Fitting a helical minibinder to an acidic face of bacterial ferritin

A surface crowded with carboxylates is an awkward place to attach a protein. Glutamate and aspartate are comfortable in water, and anything that covers them has to pay for displacing it. This site on a bacterial ferritin sets such groups beside aromatic and aliphatic side chains, so a binder meets two quite different kinds of chemistry at once.

The target sequence: MAKLSTKMVEELNSQMGRELSAANQYLAMAIHLDERSLKELANFFYTQAEEERGHAMKFLHYVLQANEKPVIPAIPEPISNFESLEQIAEMGLAQEQEVTHCIHELVDLALSEKDHTTNHFLQWFVEEQLEEEATFTELLDVVRQSENLLLVEQYVFRQKPGADSGGE

The starting design, a 65-residue minibinder with two helices: SEEARRRYLRIRRRFLRARSAIWRRLRELLASGGNNEEEAARLFRLYFRVRAARRAFKRAYYENN

Computed backbone of the complex, before any changes:
């Protein structure tokens, strides 16, 4: 197996850190929504947080597979206070767009180094980011078109006693 | 193989279209107002099922290719 360059190892560790930062940011958003009894939206962001943590683990395992040491970088404190659902959705979309940009930079580095194995590994994330951006674009669209966000939450996420989760 | 990849992408597109249809329908219900509470909640839960299925499908593909 060809060895990862020092620069690639550094950039992969940096990307692991960005995935962990994103997970913490989605967790802070989930907590904010949960405190306001917006349970279904909170669950959406709890789920996103766990998926971003899984993304970080994929980078960690790849670095180990290449016989290099994963190094967890400093992870900044997330923003924990929000003015609106629209702000939360806008921040989620912007965060996914920044992650997409960083993944593309890693692909460019892999191509410049003729690192075909790392390029192949990264294609999983290239594909994933298309879906993450689409998800937050759709969420932002819903939030912007609603005239009463509290009523939207109650209307969409209200649970009835004995209701099946599938509603089939 | 190239055929496995093409099949994967075709099925993936079906999942993505289903997701977009769910969000579009949810948007329409919320914009219209009225008594759509059960349908909107059902659509939101369906979104998570479609997402989970697509992610499981992606995992299986990448573990075998």
């Amino acid at each position: 197996m060809a060895k990862l360059s020092t620069k690639m190892v550094e950039e992969l560790n940096s990307q692991m850190g960005r995935e962990l930062s994103a997970a913490n940011q989605y967790l802070a958003m989930a907590i904010h929504l949960d405190e306001r009894s917006l349970k279904e939206l909170a669950n959406f962001f709890y789920t996103q947080a766990e998926e971003e943590r899984g993304h970080a683990m994929k980078f960690l395992h790849y670095v180990l597979q290449a016989n290099e040491k994963p190094v967890i970088p400093a992870i900044p404190e997330p923003i924990s206070n929000f003015e609106s659902l629209e702000q939360i959705a806008e921040m989620g979309l912007a965060q996914e767009q920044e992650v997409t940009h960083c993944i593309h930079e890693l692909v460019d580095l892999a191509l410049s180094e003729k690192d075909h194995t790392t390029n192949h590994f990264l294609q999983w994330f290239v594909e994933e980011q298309l879906e993450e951006e689409a998800t937050f674009t759709e969420l932002l669209d819903v939030v912007r078109q609603s005239e009463n966000l509290l009523l939207v939450e109650q209307y969409v996420f209200r649970q009835k006693p004995g209701a099946d989760s599938g509603g089939e | 193989s190239e055929e496995a990849r093409r099949r994967y992408l075709r099925i993936r597109r079906r999942f993505l279209r289903a997701r977009s249809a769910i969000w579009r329908r949810l948007r329409e219900l919320l914009a219209s107002g009225g008594n759509n509470e059960e349908e909107a909640a059902r659509l939101f839960r369906l979104y998570f099922r479609v997402r989970a299925a697509r992610r499981a499908f992606k995992r299986a593909y990448y573990e075998n290719n």

Nothing here is measured in the laboratory: both the structures and the effects on binding are computed. Each variant is compared with the template, meaning the best design so far.

What happens when binder Phe48, in helix 2, grows into tryptophan?

Prediction: Phe48Trp is computed to be unfavorable. The phenylalanine rests against target Phe44 and Thr47, whereas the variant cannot be placed reliably on ferritin. The larger ring may not fit, though there is no dependable structure to confirm that.

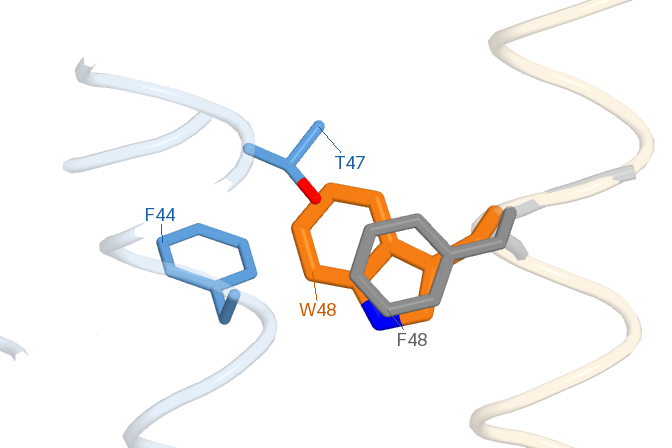
Phe48Trp, laid onto the template's pose, with the old side chain in gray, the new one in orange, and target Phe44 and Thr47 in blue. The close-ups each come from a single predicted structure, whose polar contacts are dashed; the text follows the consensus of the predictions, so the two can differ.

What does Asn36Leu do in the binder's connecting loop?

Prediction: Computed binding stays about the same, and the mutation is not kept. Neither the polar asparagine nor the oily leucine keeps a steady contact with ferritin, which probably explains the indifference.

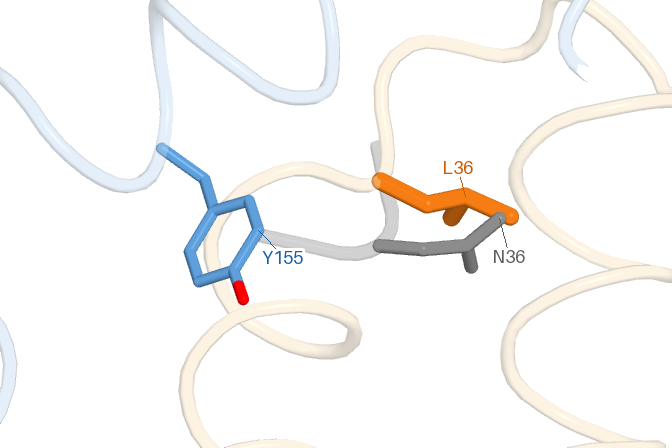
Asn36Leu, shown with target Tyr155.

How does the binder respond when Trp23Arg replaces a ring in helix 1 with a positive charge?

Prediction: The mutation is predicted to impair binding severely. Trp23 lies against target Glu138, Leu139 and Val142, and with arginine no trustworthy pose emerges. Even beside a glutamate, a charge apparently cannot stand in for a broad aromatic surface.

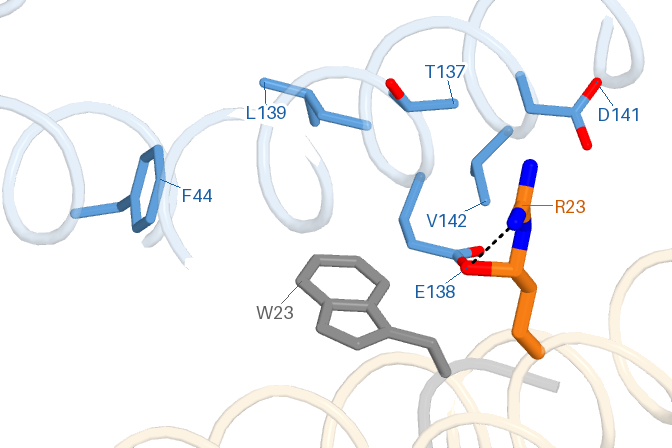
Trp23Arg among target residues including Glu138, Leu139, Asp141 and Val142.

One turn along the same helix, what follows from the charge reversal Arg27Glu?

Prediction: Computed binding goes down. Binder Arg27 forms salt bridges with target Glu138 and Asp141 and also touches Gln145. The variant's position is uncertain, but a glutamate would presumably give up those pairings and be repelled by the same acids.

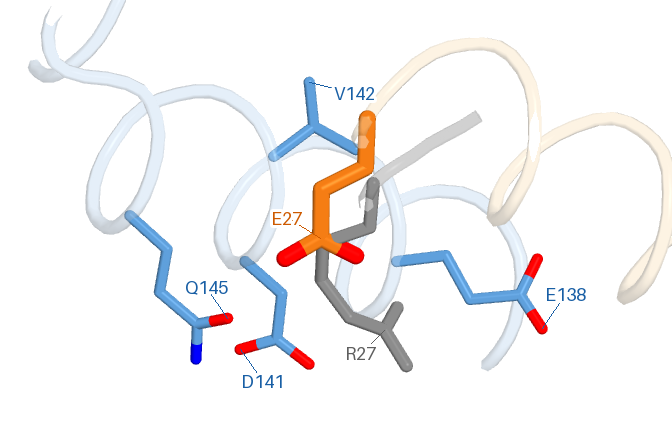
Arg27Glu with target Glu138, Asp141, Val142 and Gln145.

And what about a neutral side chain there, as in Arg27Asn?

Prediction: This too is computed to be unfavorable, again without a reliable pose. Asparagine carries no negative charge, so repulsion alone cannot explain both results. Together they suggest that arginine's positive charge, its reach, or both are useful here.

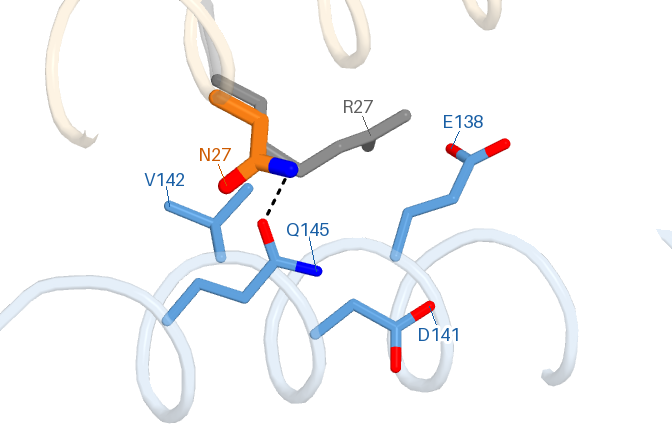
Arg27Asn with target Glu138, Asp141, Val142 and Gln145.

What is the effect of Arg55Ile, which makes a charged position in helix 2 hydrophobic?

Prediction: Computed binding is essentially level, so the starting design remains the template. Salt bridges to target Glu51 and Glu128 disappear, and the isoleucine meets target Thr47 as the binder shifts. Binder Ala40 picks up target Val152, and binder Phe44 reaches target Leu149 and Glu153, while binder Tyr8 and Arg12 lose contacts with target Glu127. The gains and losses may roughly cancel.

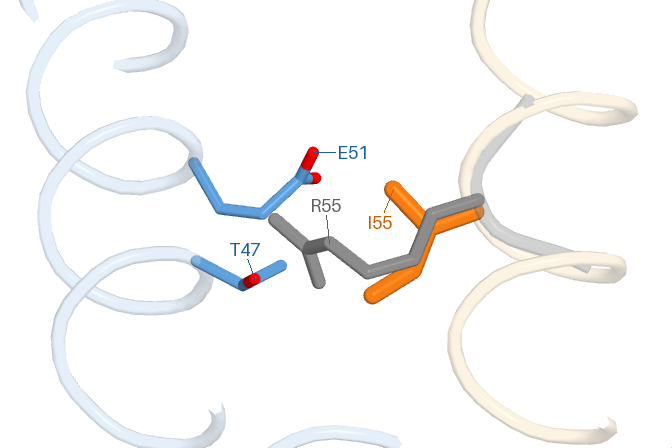
Arg55Ile near target Thr47 and Glu51, with the old binder laid onto the new pose.

Does it matter if Arg51Lys exchanges one cation for another in helix 2?

Prediction: The exchange is computed to be about neutral and is not adopted. Lysine reproduces arginine's hydrogen bond to target Gln48 and its salt bridge to target Glu51, so either seems able to do the job.

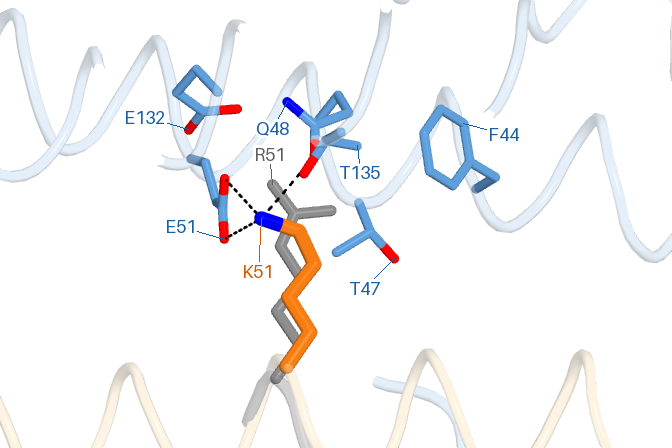
Arg51Lys among target residues including Gln48, Glu51, Glu132 and Thr135.

Back in helix 1, how does Trp23Tyr fare?

Prediction: It is predicted to improve binding, and this variant becomes the template. Tyrosine stays against target Glu138 and Val142, gives up Leu139, and adds packing and a hydrogen bond with Asp141. The pose also adjusts: binder Tyr47 leaves target Phe44 and hydrogen-bonds to Glu138, while binder Arg51 gains a hydrogen bond and packing with target Thr135. A ring tipped with a hydroxyl seems well suited to this border between oily and acidic residues, although the rearrangement may contribute as well.

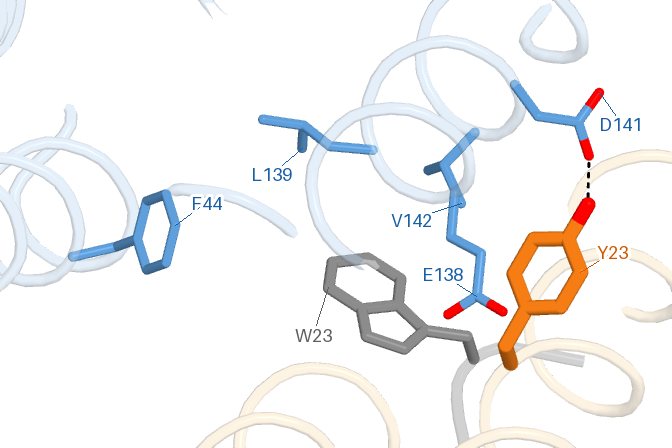
Trp23Tyr with target Phe44, Glu138, Leu139, Asp141 and Val142.

What if Arg19Phe places another ring one turn earlier?

Prediction: Computed binding goes down sharply. In the current template, binder Arg19 pairs with target Glu131 and Glu138. Phenylalanine cannot form salt bridges, and the variant has no convincing pose. Leaving those carboxylates without this partner is a likely cause.

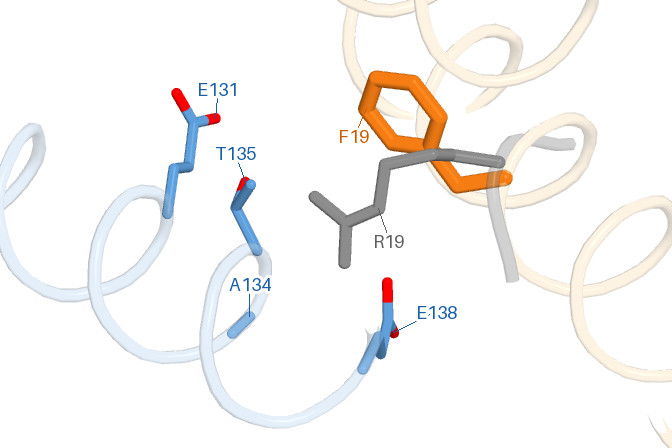
Arg19Phe with target Glu131, Ala134, Thr135 and Glu138.

Near the start of helix 1, what comes of Tyr8Trp?

Prediction: The mutation is computed to be unfavorable. Binder Tyr8 leans on target Glu127 and hydrogen-bonds to it, while tryptophan makes no lasting contact. The same glutamate also loses its packing with binder Arg12 and its hydrogen bond from binder Tyr62, suggesting that Tyr8 helps hold this end of the interface together.

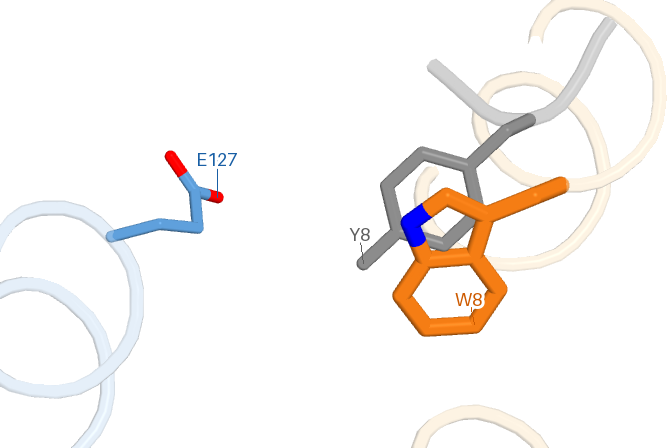
Tyr8Trp beside target Glu127.

How is Glu37Pro received at the beginning of helix 2?

Prediction: Computed binding goes up, and the proline is carried forward. The glutamate touches target Leu151 and Tyr155, and proline keeps the Tyr155 contact, so no new interaction accounts for the gain. Proline is often comfortable in a helix's first turn, and it may stiffen this corner while offering the target's ring a nonpolar surface.

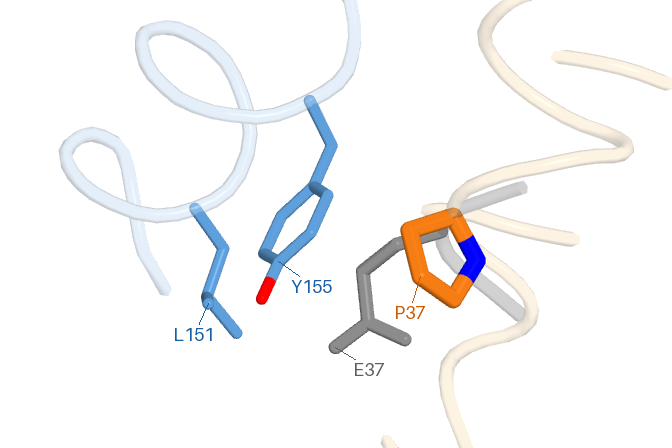
Glu37Pro with target Leu151 and Tyr155.

What does adding a hydroxyl through Phe44Tyr do in the binder's second helix?

Prediction: It is predicted to impair binding greatly. The phenylalanine sits against target Glu40, Val156 and Phe157. Tyrosine keeps Glu40 but trades the others for Leu41, Leu149, Val152 and Glu153, with a hydrogen bond to the last. Target Tyr155 now meets binder Glu38 and Ala41 instead of Pro37, and binder Tyr47 stops packing against target Glu138. The hydroxyl may drive the ring out of its preferred hydrophobic seat, at a cost the new contacts do not repay.

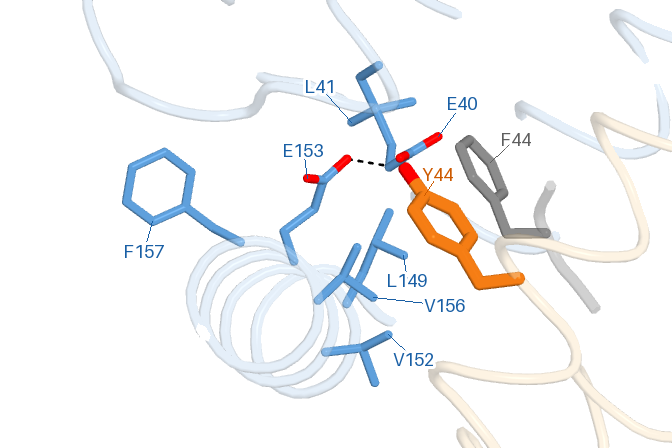
Binder mutation Phe44Tyr among target residues including Glu40, Glu153, Val156 and Phe157.

Next door on the binder, what is the result of Arg45His?

Prediction: The change is computed to be strongly unfavorable. Both side chains touch target Glu40, and the only contact lost is between binder Phe44 and target Phe157. That hardly explains so large an effect, though removing a positive charge near an acid could add to it.

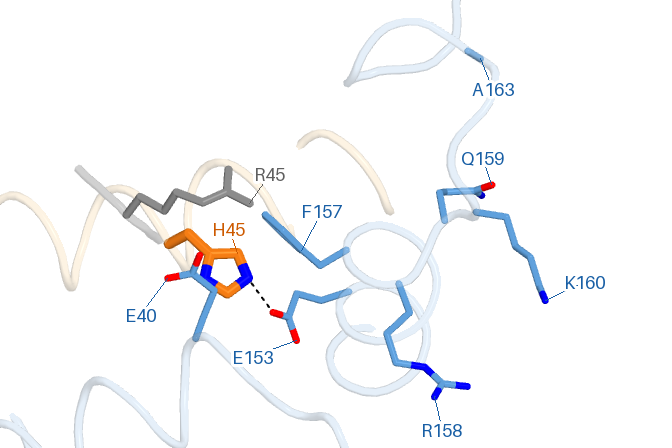
Arg45His with target residues including Glu40, Glu153 and Phe157.

What happens when Arg55Lys shortens a helix 2 side chain but keeps its charge?

Prediction: Arg55Lys is computed to be favorable and joins the template. Lysine makes the same salt bridges that arginine makes at this stage, to target Glu51, Glu128 and Glu132, so the contacts leave the gain unexplained. Its compact charged tip may fit the cluster better. Given the neutral result for isoleucine in an earlier template, charge here does not appear indispensable.

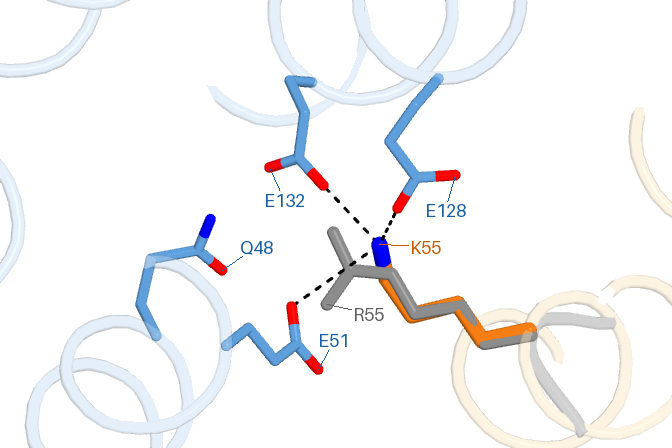
Arg55Lys with target Gln48, Glu51, Glu128 and Glu132.

Farther along helix 2, what does the charge reversal Arg59Asp bring?

Prediction: Computed binding goes down. Arg59 has no persistent partner, and aspartate only grazes target Lys58 and Trp124, while the binder's own Lys58 gains a contact with target Glu127. These changes offer no clear cause. Negative charge near an acidic surface and aspartate's poor helix propensity are both possibilities.

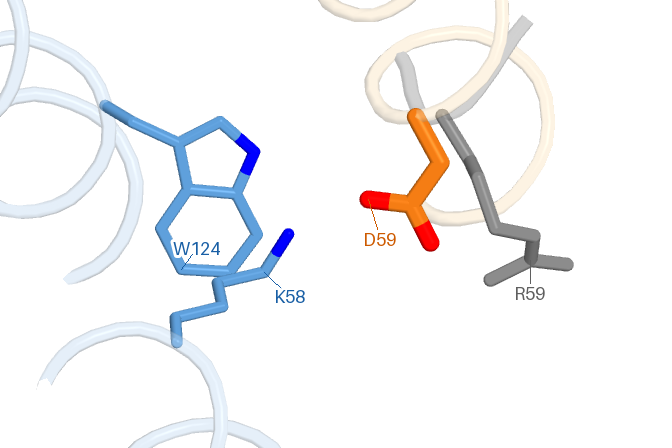
Arg59Asp with target Lys58 and Trp124.

How does trimming a side chain late in helix 1, with Leu30Val, play out?

Prediction: Predicted binding hardly moves, and the template keeps leucine. Valine exchanges a contact with target Val152 for Gln145 and Ser146. Binder Arg5 also gains a salt bridge to target Glu127, and binder Arg27 touches target Gln145, with no evident net benefit.

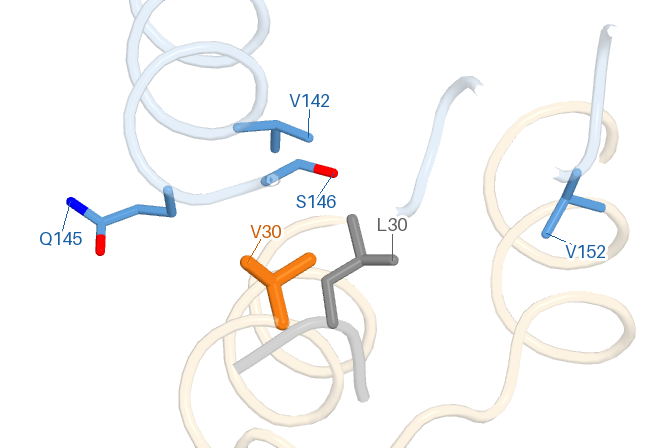
Leu30Val with target Val142, Gln145, Ser146 and Val152.

What does Arg19Lys do in the middle of helix 1?

Prediction: It is predicted to improve binding and is taken into the template. Lysine retains the salt bridge to target Glu131, lets go of Glu138, and hydrogen-bonds to Thr135, which loses its hydrogen bond from binder Arg51. Binder Leu30 also gains target Val142. Read alongside the phenylalanine variant, this suggests a position that prefers a cation, with lysine's geometry the better match.

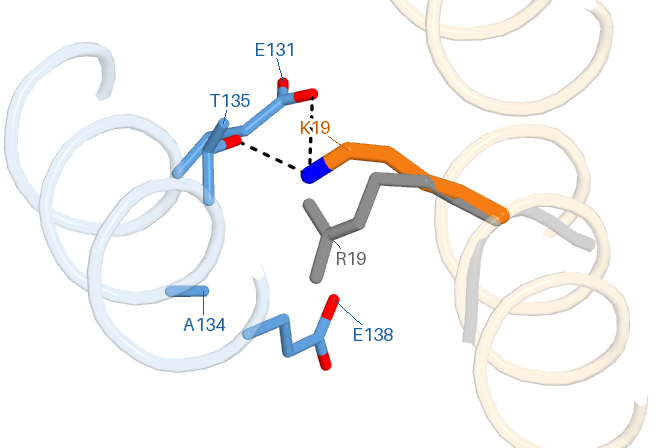
Arg19Lys with target Glu131, Ala134, Thr135 and Glu138.

What if Tyr23Val puts a small, branched side chain in place of the helix 1 ring?

Prediction: Computed binding goes down steeply, so tyrosine stays. Valine still touches target Glu138 but no longer reaches Asp141 or Val142. Binder Leu30 loses target Val142 and Gln145, and binder Glu38 loses target Tyr155, although binder Arg51 gains target Phe44 and Thr135. As with arginine at position 23, the missing ring is the likely problem.

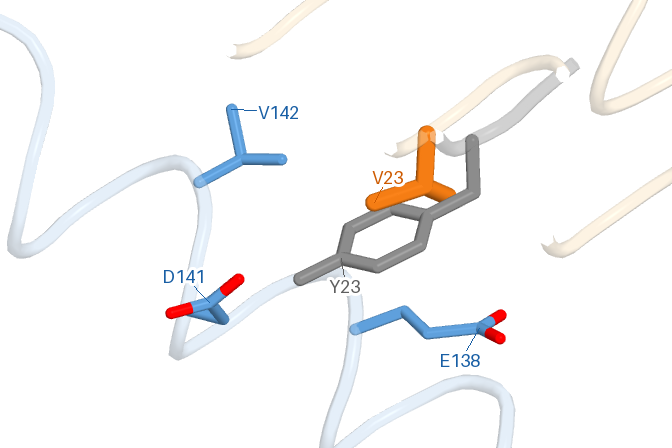
Tyr23Val with target Glu138, Asp141 and Val142.

The best design overall combines Arg19Lys, Trp23Tyr, Glu37Pro and Arg55Lys. It is predicted to bind far better than the starting design, and its interface is modelled with confidence.

Its sequence: SEEARRRYLRIRRRFLRAKSAIYRRLRELLASGGNNPEEAARLFRLYFRVRAARKAFKRAYYENN

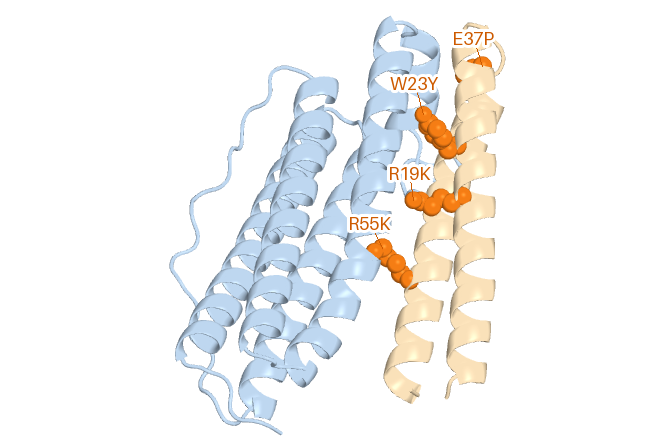
The final complex, with ferritin in pale blue, the binder in pale orange, and the side chains that differ from the start as orange spheres.

For this face of ferritin, the predictions favor a hydrophobic patch flanked by cations and tyrosines. Binder Leu26, Leu30, Ala41 and Phe44 together cover target Leu139, Val142, Val152, Val156 and Phe157, and binder Phe48 meets target Phe44. Plain phenylalanine is the preferred option among those tried at binder positions 44 and 48. Position 23 favors an aromatic ring, especially a tyrosine that hydrogen-bonds to target Asp141, and proline suits position 37 beside target Tyr155.

Across the acidic stretch, the predictions favor lysine at binder positions 19 and 55, arginine at 27, 45 and 59, and either at 51, with Tyr8 engaging target Glu127. Binder Arg12, Arg54 and Lys58 add salt bridges, though their importance is untested. They argue against removing the ring at 23, adding a hydroxyl at 44, using tryptophan at 8 or 48, or giving up the positive charge at 19, 27, 45 or 59.